# Fitting a helical minibinder to a UPF0102 protein

A surface that mixes exposed hydrophobic side chains with charged ones poses two problems at once. A binder has to shield the greasy groups from water while leaving the charges either solvated or paired. The target here, the UPF0102 protein HCT46_00805 from Entomospira, presents such a site, with phenylalanines and leucines lying among lysines and arginines.

Target sequence: MKVFTINISKKRGQQGEDFAATFLSKMGIKIIERNFKSVYGEVDIIGEVNHECLAFIEVKSWSTYQFSDLEYSISTRKRKRIIQTSHIYLLEHPEFELYQIRYDILFLTWRSKQLNYITNAFEGDGTPR

Starting minibinder, 85 residues: SLLAAMLETEKNVERDPEAALDSFVAAVGREYGVEVDEGIVADFKRRARAALERAKTGTRQALSLDLFEIQFQFVGAVERDAASQ

Computed backbone of the complex, before any changes:
Amino acid sequence: MKVFTINISKKRGQQGEDFAATFLSKMGIKIIERNFKSVYGEVDIIGEVNHECLAFIEVKSWSTYQFSDLEYSISTRKRKRIIQTSHIYLLEHPEFELYQIRYDILFLTWRSKQLNYITNAFEGDGTPR
Amino acid sequence: SLLAAMLETEKNVERDPEAALDSFVAAVGREYGVEVDEGIVADFKRRARAALERAKTGTRQALSLDLFEIQFQFVGAVERDAASQ
Repeated sequence: MKVFTINISKKRGQQGEDFAATFLSKMGIKIIERNFKSVYGEVDIIGEVNHECLAFIEVKSWSTYQFSDLEYSISTRKRKRIIQTSHIYLLEHPEFELYQIRYDILFLTWRSKQLNYITNAFEGDGTPR
Repeated sequence: SLLAAMLETEKNVERDPEAALDSFVAAVGREYGVEVDEGIVADFKRRARAALERAKTGTRQALSLDLFEIQFQFVGAVERDAASQ
């Protein structure tokens, strides 16, 4: 294994998120915040859609292989962490109180350099806002 | 960075497409320390020119997304070719 390979893997993690944010911006999504952390977890990208929806976006990268018939799953634990973190964000940002909330996944496949963006990839936990 | 090169290409591509595409190819070659295969360059340019032609009757947003995907796939092709050396 080459030293450059190890550095490339770490650099690609950061590059993947930067590419994701750029792609989402080109889709017309306003990037509000990145890497927002709470005691429960982290959300990779928070975006505003059409001045009425706040999307909590997970960026998921695969280093080797992607099925053409993709499994768009994130573990139940990861979903819970994202949802809990989104509730903290909304408490801290009352300006979004009336916004619709959406949970999206952006898949990156490093081997094929492909981007797959899935809106409404999972539902919240049903907690009233 | 590669992302900066991608965005710079988009800024310049309508005004001077060949120069913008050449600059991007050079930037990617520098990133991977290779002279990019002539066939990979030719395929990239062919696809980029086609996207620019479609953009004459399309939206700027559509061009921006098409070009981003074409560039992303080009970077992937260069990386795969470099790794096989």

The binder meets the target mainly through its helices 1 and 4. Each step makes a pair of edits to the incumbent, the best design so far, and the pair is kept only if the variant ranks higher. All structures and outcomes come from computation, and none has been measured in the laboratory.

## Around the target's Phe19

Step 1 makes F68Y and G76Q, both in helix 4. The binder's Phe68 lies against the target's Phe19, Thr22, Phe23, Lys26 and Leu115, while Gly76 just grazes target Lys113. The pair is predicted to weaken binding. The variant has no reliable placement on the target, so any reason is a guess: a hydroxyl may be costly to bury at position 68, or glutamine may be too large for position 76.

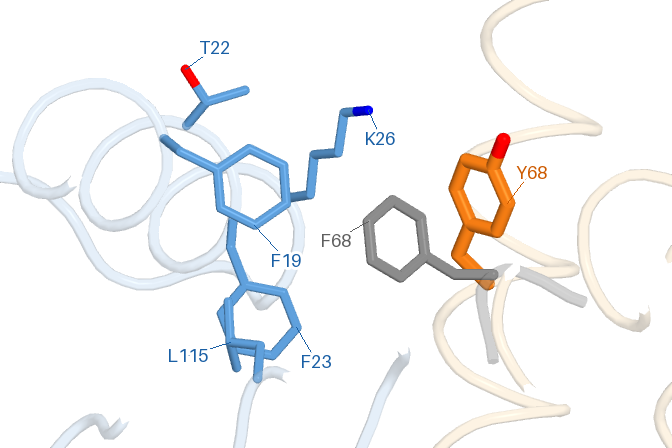
F68Y, with the old side chain in gray, the new one in orange, and target Phe19, Thr22, Phe23, Lys26 and Leu115 in blue. The close-ups each come from a single predicted structure, whose polar contacts are dashed; a bond that most other predictions lack is treated as absent in the text.

Step 2 pairs L3S with F72M. In helix 1, Leu3 rests on the target's Asp18, Phe19 and Thr22. In helix 4, Phe72 spans target Phe19 and the strand residues Leu108, Lys113 and Leu115. These edits are expected to hurt. The new contacts are uncertain, but serine offers less nonpolar surface and methionine replaces a rigid ring with a flexible chain, so either could loosen the cover over Phe19.

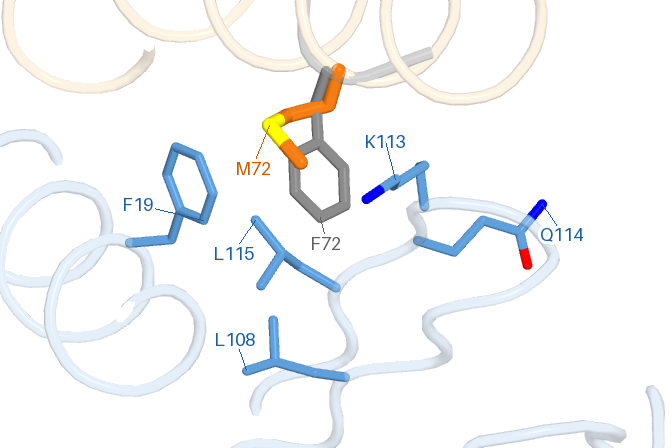
F72M, overlaid on the incumbent's pose, with target Phe19, Leu108, Lys113, Gln114 and Leu115.

Step 3 changes the same phenylalanine with F72Q and adds L2K at a helix 1 position that has no lasting contact with the target. Predicted binding weakens, and no dependable complex emerges. Suspicion falls mainly on the glutamine, since a polar amide is a poor substitute for a ring among hydrophobic neighbors.

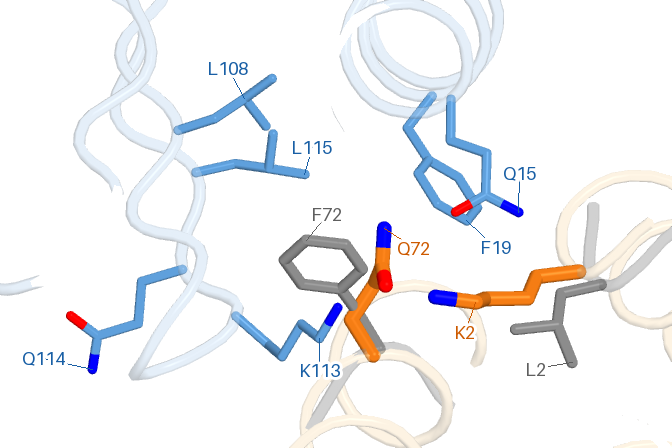
F72Q and L2K, superimposed on the incumbent's pose, with target Gln15, Phe19, Leu108, Lys113, Gln114 and Leu115.

Step 4 stays in helix 1 with L3D and M6I. Both original residues touch the target's Phe19. The combination is expected to hurt. Its geometry is unresolved, though an aspartate would plausibly be repelled by target Asp18, and branched isoleucine may lack methionine's reach.

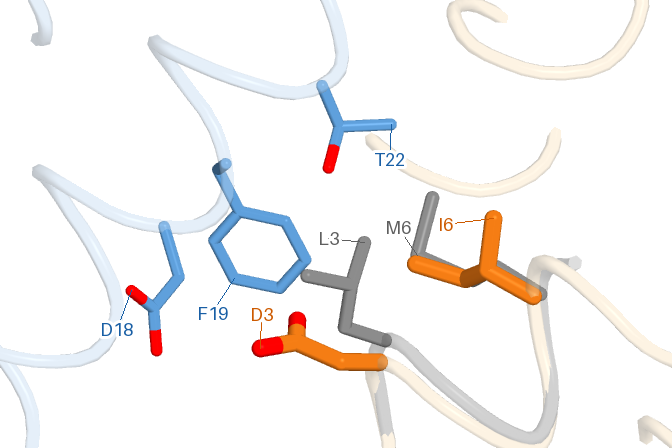
L3D and M6I, overlaid on the incumbent's pose, beside target Asp18, Phe19 and Thr22.

## The borders of the hydrophobic patch

Step 5 combines L2Q with E79D. Leu2 has no regular partner, whereas Glu79 in helix 4 forms salt bridges with the target's Arg12 and Lys113. The edits are predicted to weaken binding. There is no trustworthy pose to inspect, but aspartate is one methylene shorter than glutamate and may hold the same charge too far from its partners.

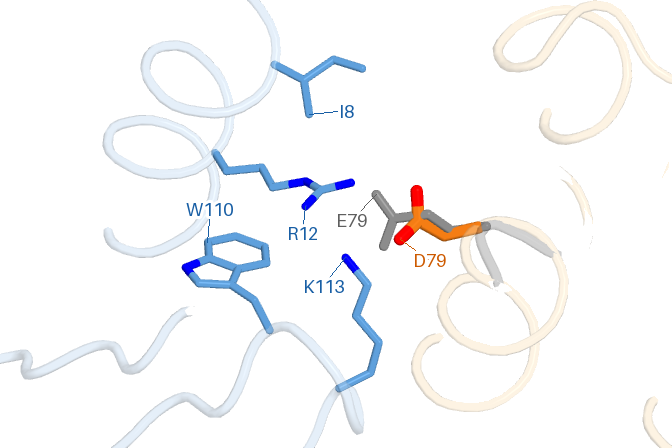
E79D, placed on the incumbent's pose, with target Ile8, Arg12, Trp110 and Lys113.

Step 6 tries L3F and L7S. The binder's Leu3 sits on target Asp18, Phe19 and Thr22, and Leu7, a helical turn along, brushes target Thr22 and Lys26. Weaker binding is predicted, with the binder's position left in doubt. The ring may fit poorly where leucine sits, although an effect of the serine cannot be excluded.

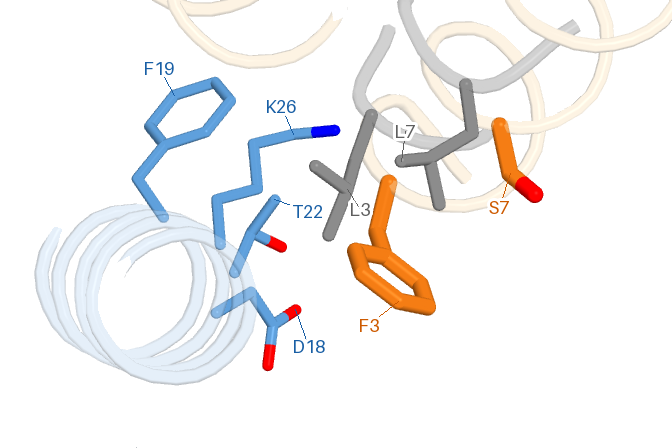
L3F and L7S beside target Asp18, Phe19, Thr22 and Lys26.

Step 7 makes V75L and A83E in helix 4, where neither original residue consistently reaches the target. This pair is predicted to strengthen binding, and the variant becomes the incumbent. Leu75 now meets the target's Phe19, while Glu83 has no steady partner in this model. The likeliest explanation is that leucine's extra length extends the hydrophobic contact, though the two edits are not tested apart.

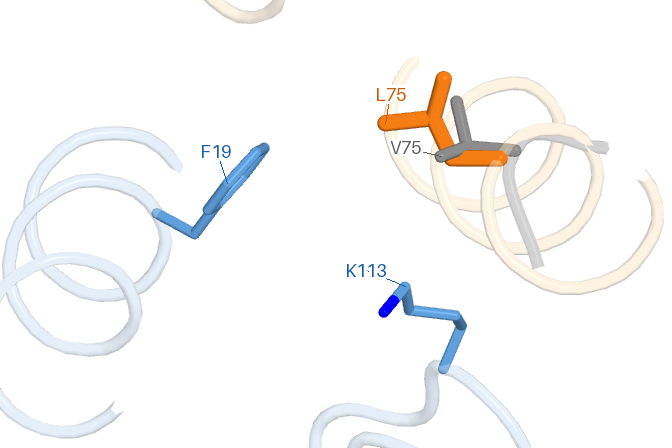
V75L with target Phe19 and Lys113.

## Near the target's Phe23, Lys26 and Met27

Step 8 introduces E10M and Q61V. Glu10 in helix 1 forms a salt bridge with the target's Lys26, and Gln61 in helix 4 hydrogen-bonds to the backbone of target Lys26 and Met27. The change is expected to hurt badly. The variant cannot be placed with confidence, but neither new side chain can make those polar interactions, which may explain the loss.

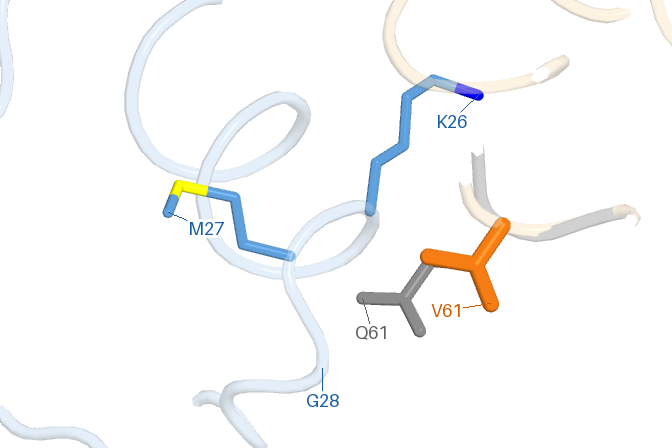
Q61V, overlaid on the incumbent's pose, near target Lys26, Met27 and Gly28.

Step 9 makes R30L and L65R. Arg30 in helix 2 has no persistent target contact, while Leu65 in helix 4 nestles against the target's Phe23, Lys26 and Met27. Together the edits weaken predicted binding. Leu30 finds no partner, and Arg65 retains only Met27. A positive charge probably sits badly on this nonpolar surface so close to a lysine.

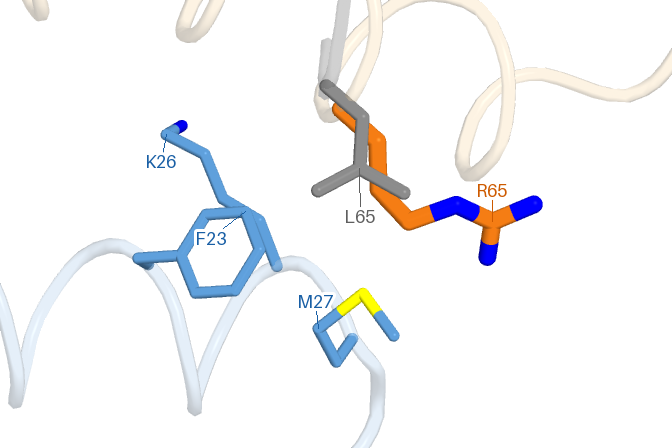
L65R with target Phe23, Lys26 and Met27.

Step 10 joins S64D to G76Y. In helix 4, Ser64 hydrogen-bonds to the target's Lys26, and Gly76 lightly touches target Lys113. Binding is predicted to weaken sharply, and no reliable pose results. Aspartate could in principle pair with the lysine, so crowding by the tyrosine is an appealing explanation, but losing the serine may matter too.

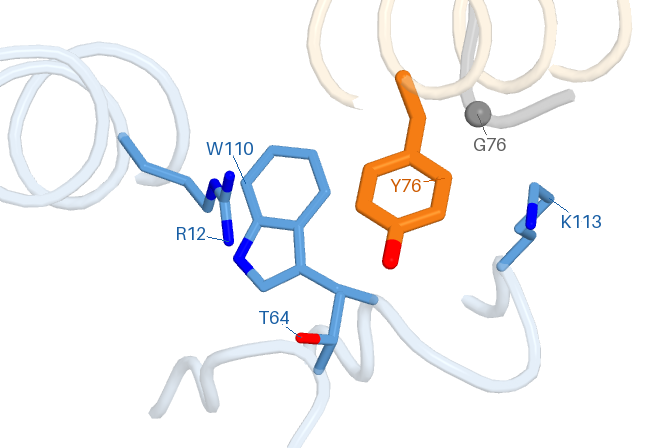
G76Y among target Arg12, Thr64, Trp110 and Lys113.

Step 11 brings L7D and E69R. Leu7 makes only glancing contact with the target's Thr22 and Lys26, and Glu69 in helix 4 lies on target Phe23. The edits are expected to help, and both are carried forward. Arg69 keeps the Phe23 contact and adds a hydrogen bond to the backbone of target Leu115, while Asp7 has no stable contact. Arginine may suit this spot because its long stem can lie on a ring while its tip donates a hydrogen bond, which a charged glutamate cannot do.

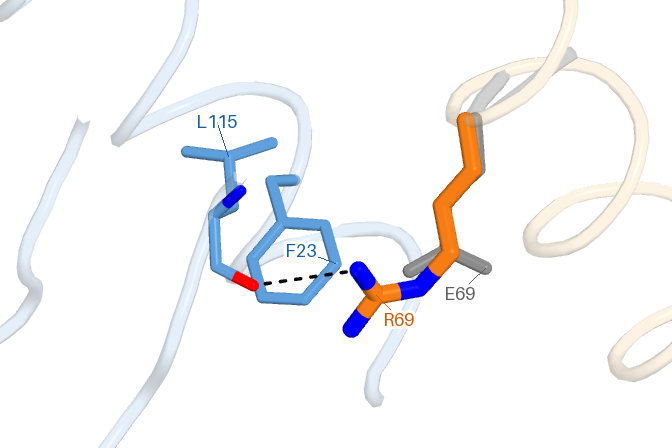
E69R with target Phe23 and Leu115.

Step 12 shortens two helix 4 side chains with L65V and Q73S. Leu65 contacts the target's Phe23, Lys26 and Met27, and Gln73 skims target Ser112, Lys113 and Gln114. Predicted binding strengthens, making this variant the incumbent. Val65 keeps Lys26 and Met27 but gives up Phe23, and Ser73 only grazes Lys113. Elsewhere, the binder's Leu75 gains contact with that same lysine. The contacts at the edited positions do not explain the gain, though smaller side chains may let the helix settle more comfortably.

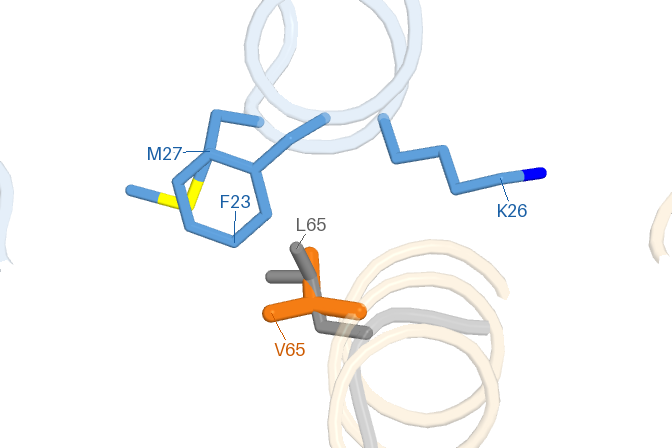
L65V beside target Phe23, Lys26 and Met27.

## The target's strands, loop and neighboring helix

Step 13 tests Y32W and G76Q. Tyr32 in helix 2 has marginal contact with the target's Lys113, as Gly76 does with target Arg111 and Lys113. The pair is predicted to weaken binding greatly. Trp32 reaches target Ile8, and Gln76 lies against target Trp110 and hydrogen-bonds to the backbone of Thr109. The binder's Arg69, Phe72 and Glu79 also pick up contacts with target Leu115, Trp62 and Ile8, respectively. However, Phe72, Leu75 and Glu79 all lose their hold on Lys113. The added bulk appears to rearrange the interface, creating new contacts at the expense of more valuable ones.

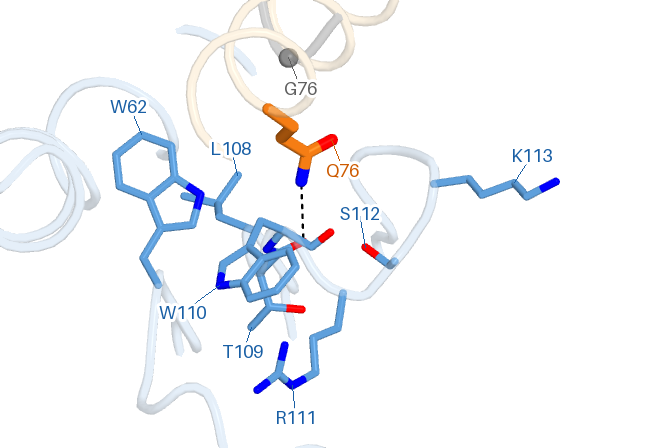
G76Q with target Trp62 and the stretch from Leu108 to Lys113.

Step 14 makes R69N and F72L. The binder's Arg69 touches target Phe23 and bonds to the Leu115 backbone, while Phe72 sits among target Phe19, Leu108, Lys113 and Leu115. These edits are expected to hurt considerably. Asn69 loses the hydrogen bond and scarcely reaches Phe23, and Leu72 no longer meets Leu108. Both replacements seem too short for the space they need to span.

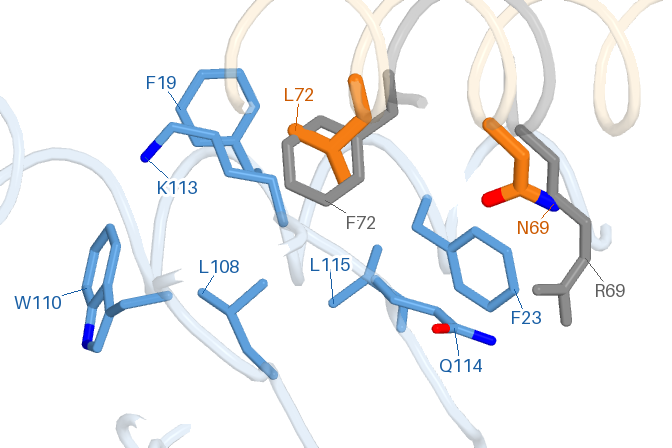
F72L and R69N with target Phe19, Phe23, Leu108, Trp110, Lys113, Gln114 and Leu115.

Step 15 couples M6H with E83G. Met6 rests on the target's Phe19, and in the current incumbent Glu83 forms a salt bridge with the target's loop residue Arg111. Much weaker binding is predicted. His6 leaves Phe19 to lie against target Lys26 and hydrogen-bond with it, Gly83 has no partner, and the binder's Leu75 loses target Lys113. The new hydrogen bond probably cannot repay the lost packing and charge pairing, and glycine may also fray the helix end.

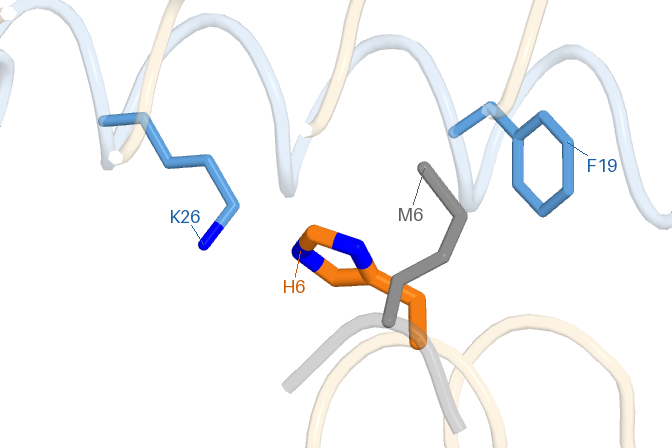
M6H with target Phe19 and Lys26.

Step 16 installs two tyrosines, R69Y and E79Y. Arg69 engages the target's Phe23 and Leu115, and Glu79 pairs with target Arg12 and Lys113. The result is a large drop in predicted binding. Tyr69 preserves the Phe23 contact and the backbone hydrogen bond while also leaning on Leu115, and the binder's Phe72 gains target Gln114. Tyr79, however, makes no sustained contact, so the missing salt bridges are the more likely cause.

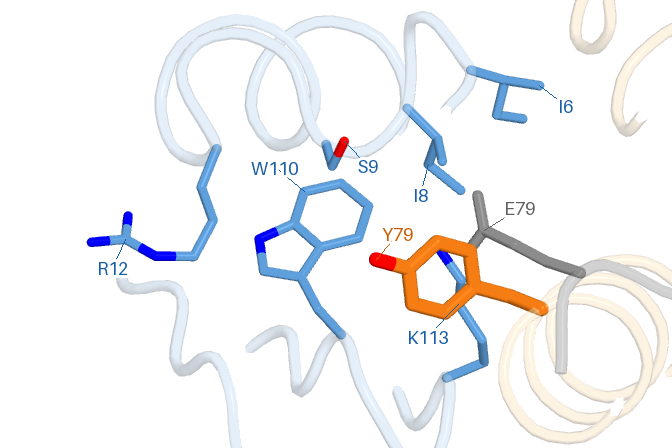
E79Y with target Ile6, Ile8, Ser9, Arg12, Trp110 and Lys113.

## The whole interface

The best design is the incumbent from step 12, which carries L7D, L65V, E69R, Q73S, V75L and A83E. It is predicted to bind far better than the starting design, and its interface is modelled with confidence.

Final sequence: SLLAAMDETEKNVERDPEAALDSFVAAVGREYGVEVDEGIVADFKRRARAALERAKTGTRQALSVDLFRIQFSFLGAVERDAESQ

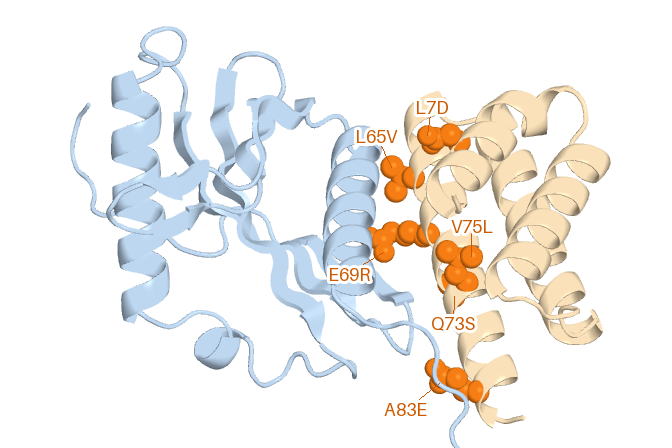
The final complex, with the target in pale blue, the binder in pale orange and the side chains that differ from the start as orange spheres.

Because every edit comes paired with another, the preferences of single positions are inferences. The predictions favor a hydrophobic cover over the target's Phe19, built from the binder's Leu3, Met6, Phe68, Phe72 and Leu75. The two phenylalanines also link the target's helix to its strands. At binder position 65, a compact nonpolar residue such as valine suits the surface formed by target Lys26 and Met27.

Around this center, the predictions favor polar side chains long enough to reach their partners. Glutamates at binder positions 10, 79 and 83 pair with the target's Lys26, its Arg12 and Lys113, and its Arg111, respectively. The binder's Gln61, Arg69 and Arg80 hydrogen-bond to the target backbone at Met27, Leu115 and Arg111.

The predictions disfavor variants that put polar groups into the hydrophobic cover, shrink Phe72, place a positive charge at position 65, or shorten or remove the paired glutamates. They also favor leaving binder position 76 as glycine, since every variant with a larger residue there ranks lower, even one that makes new contacts.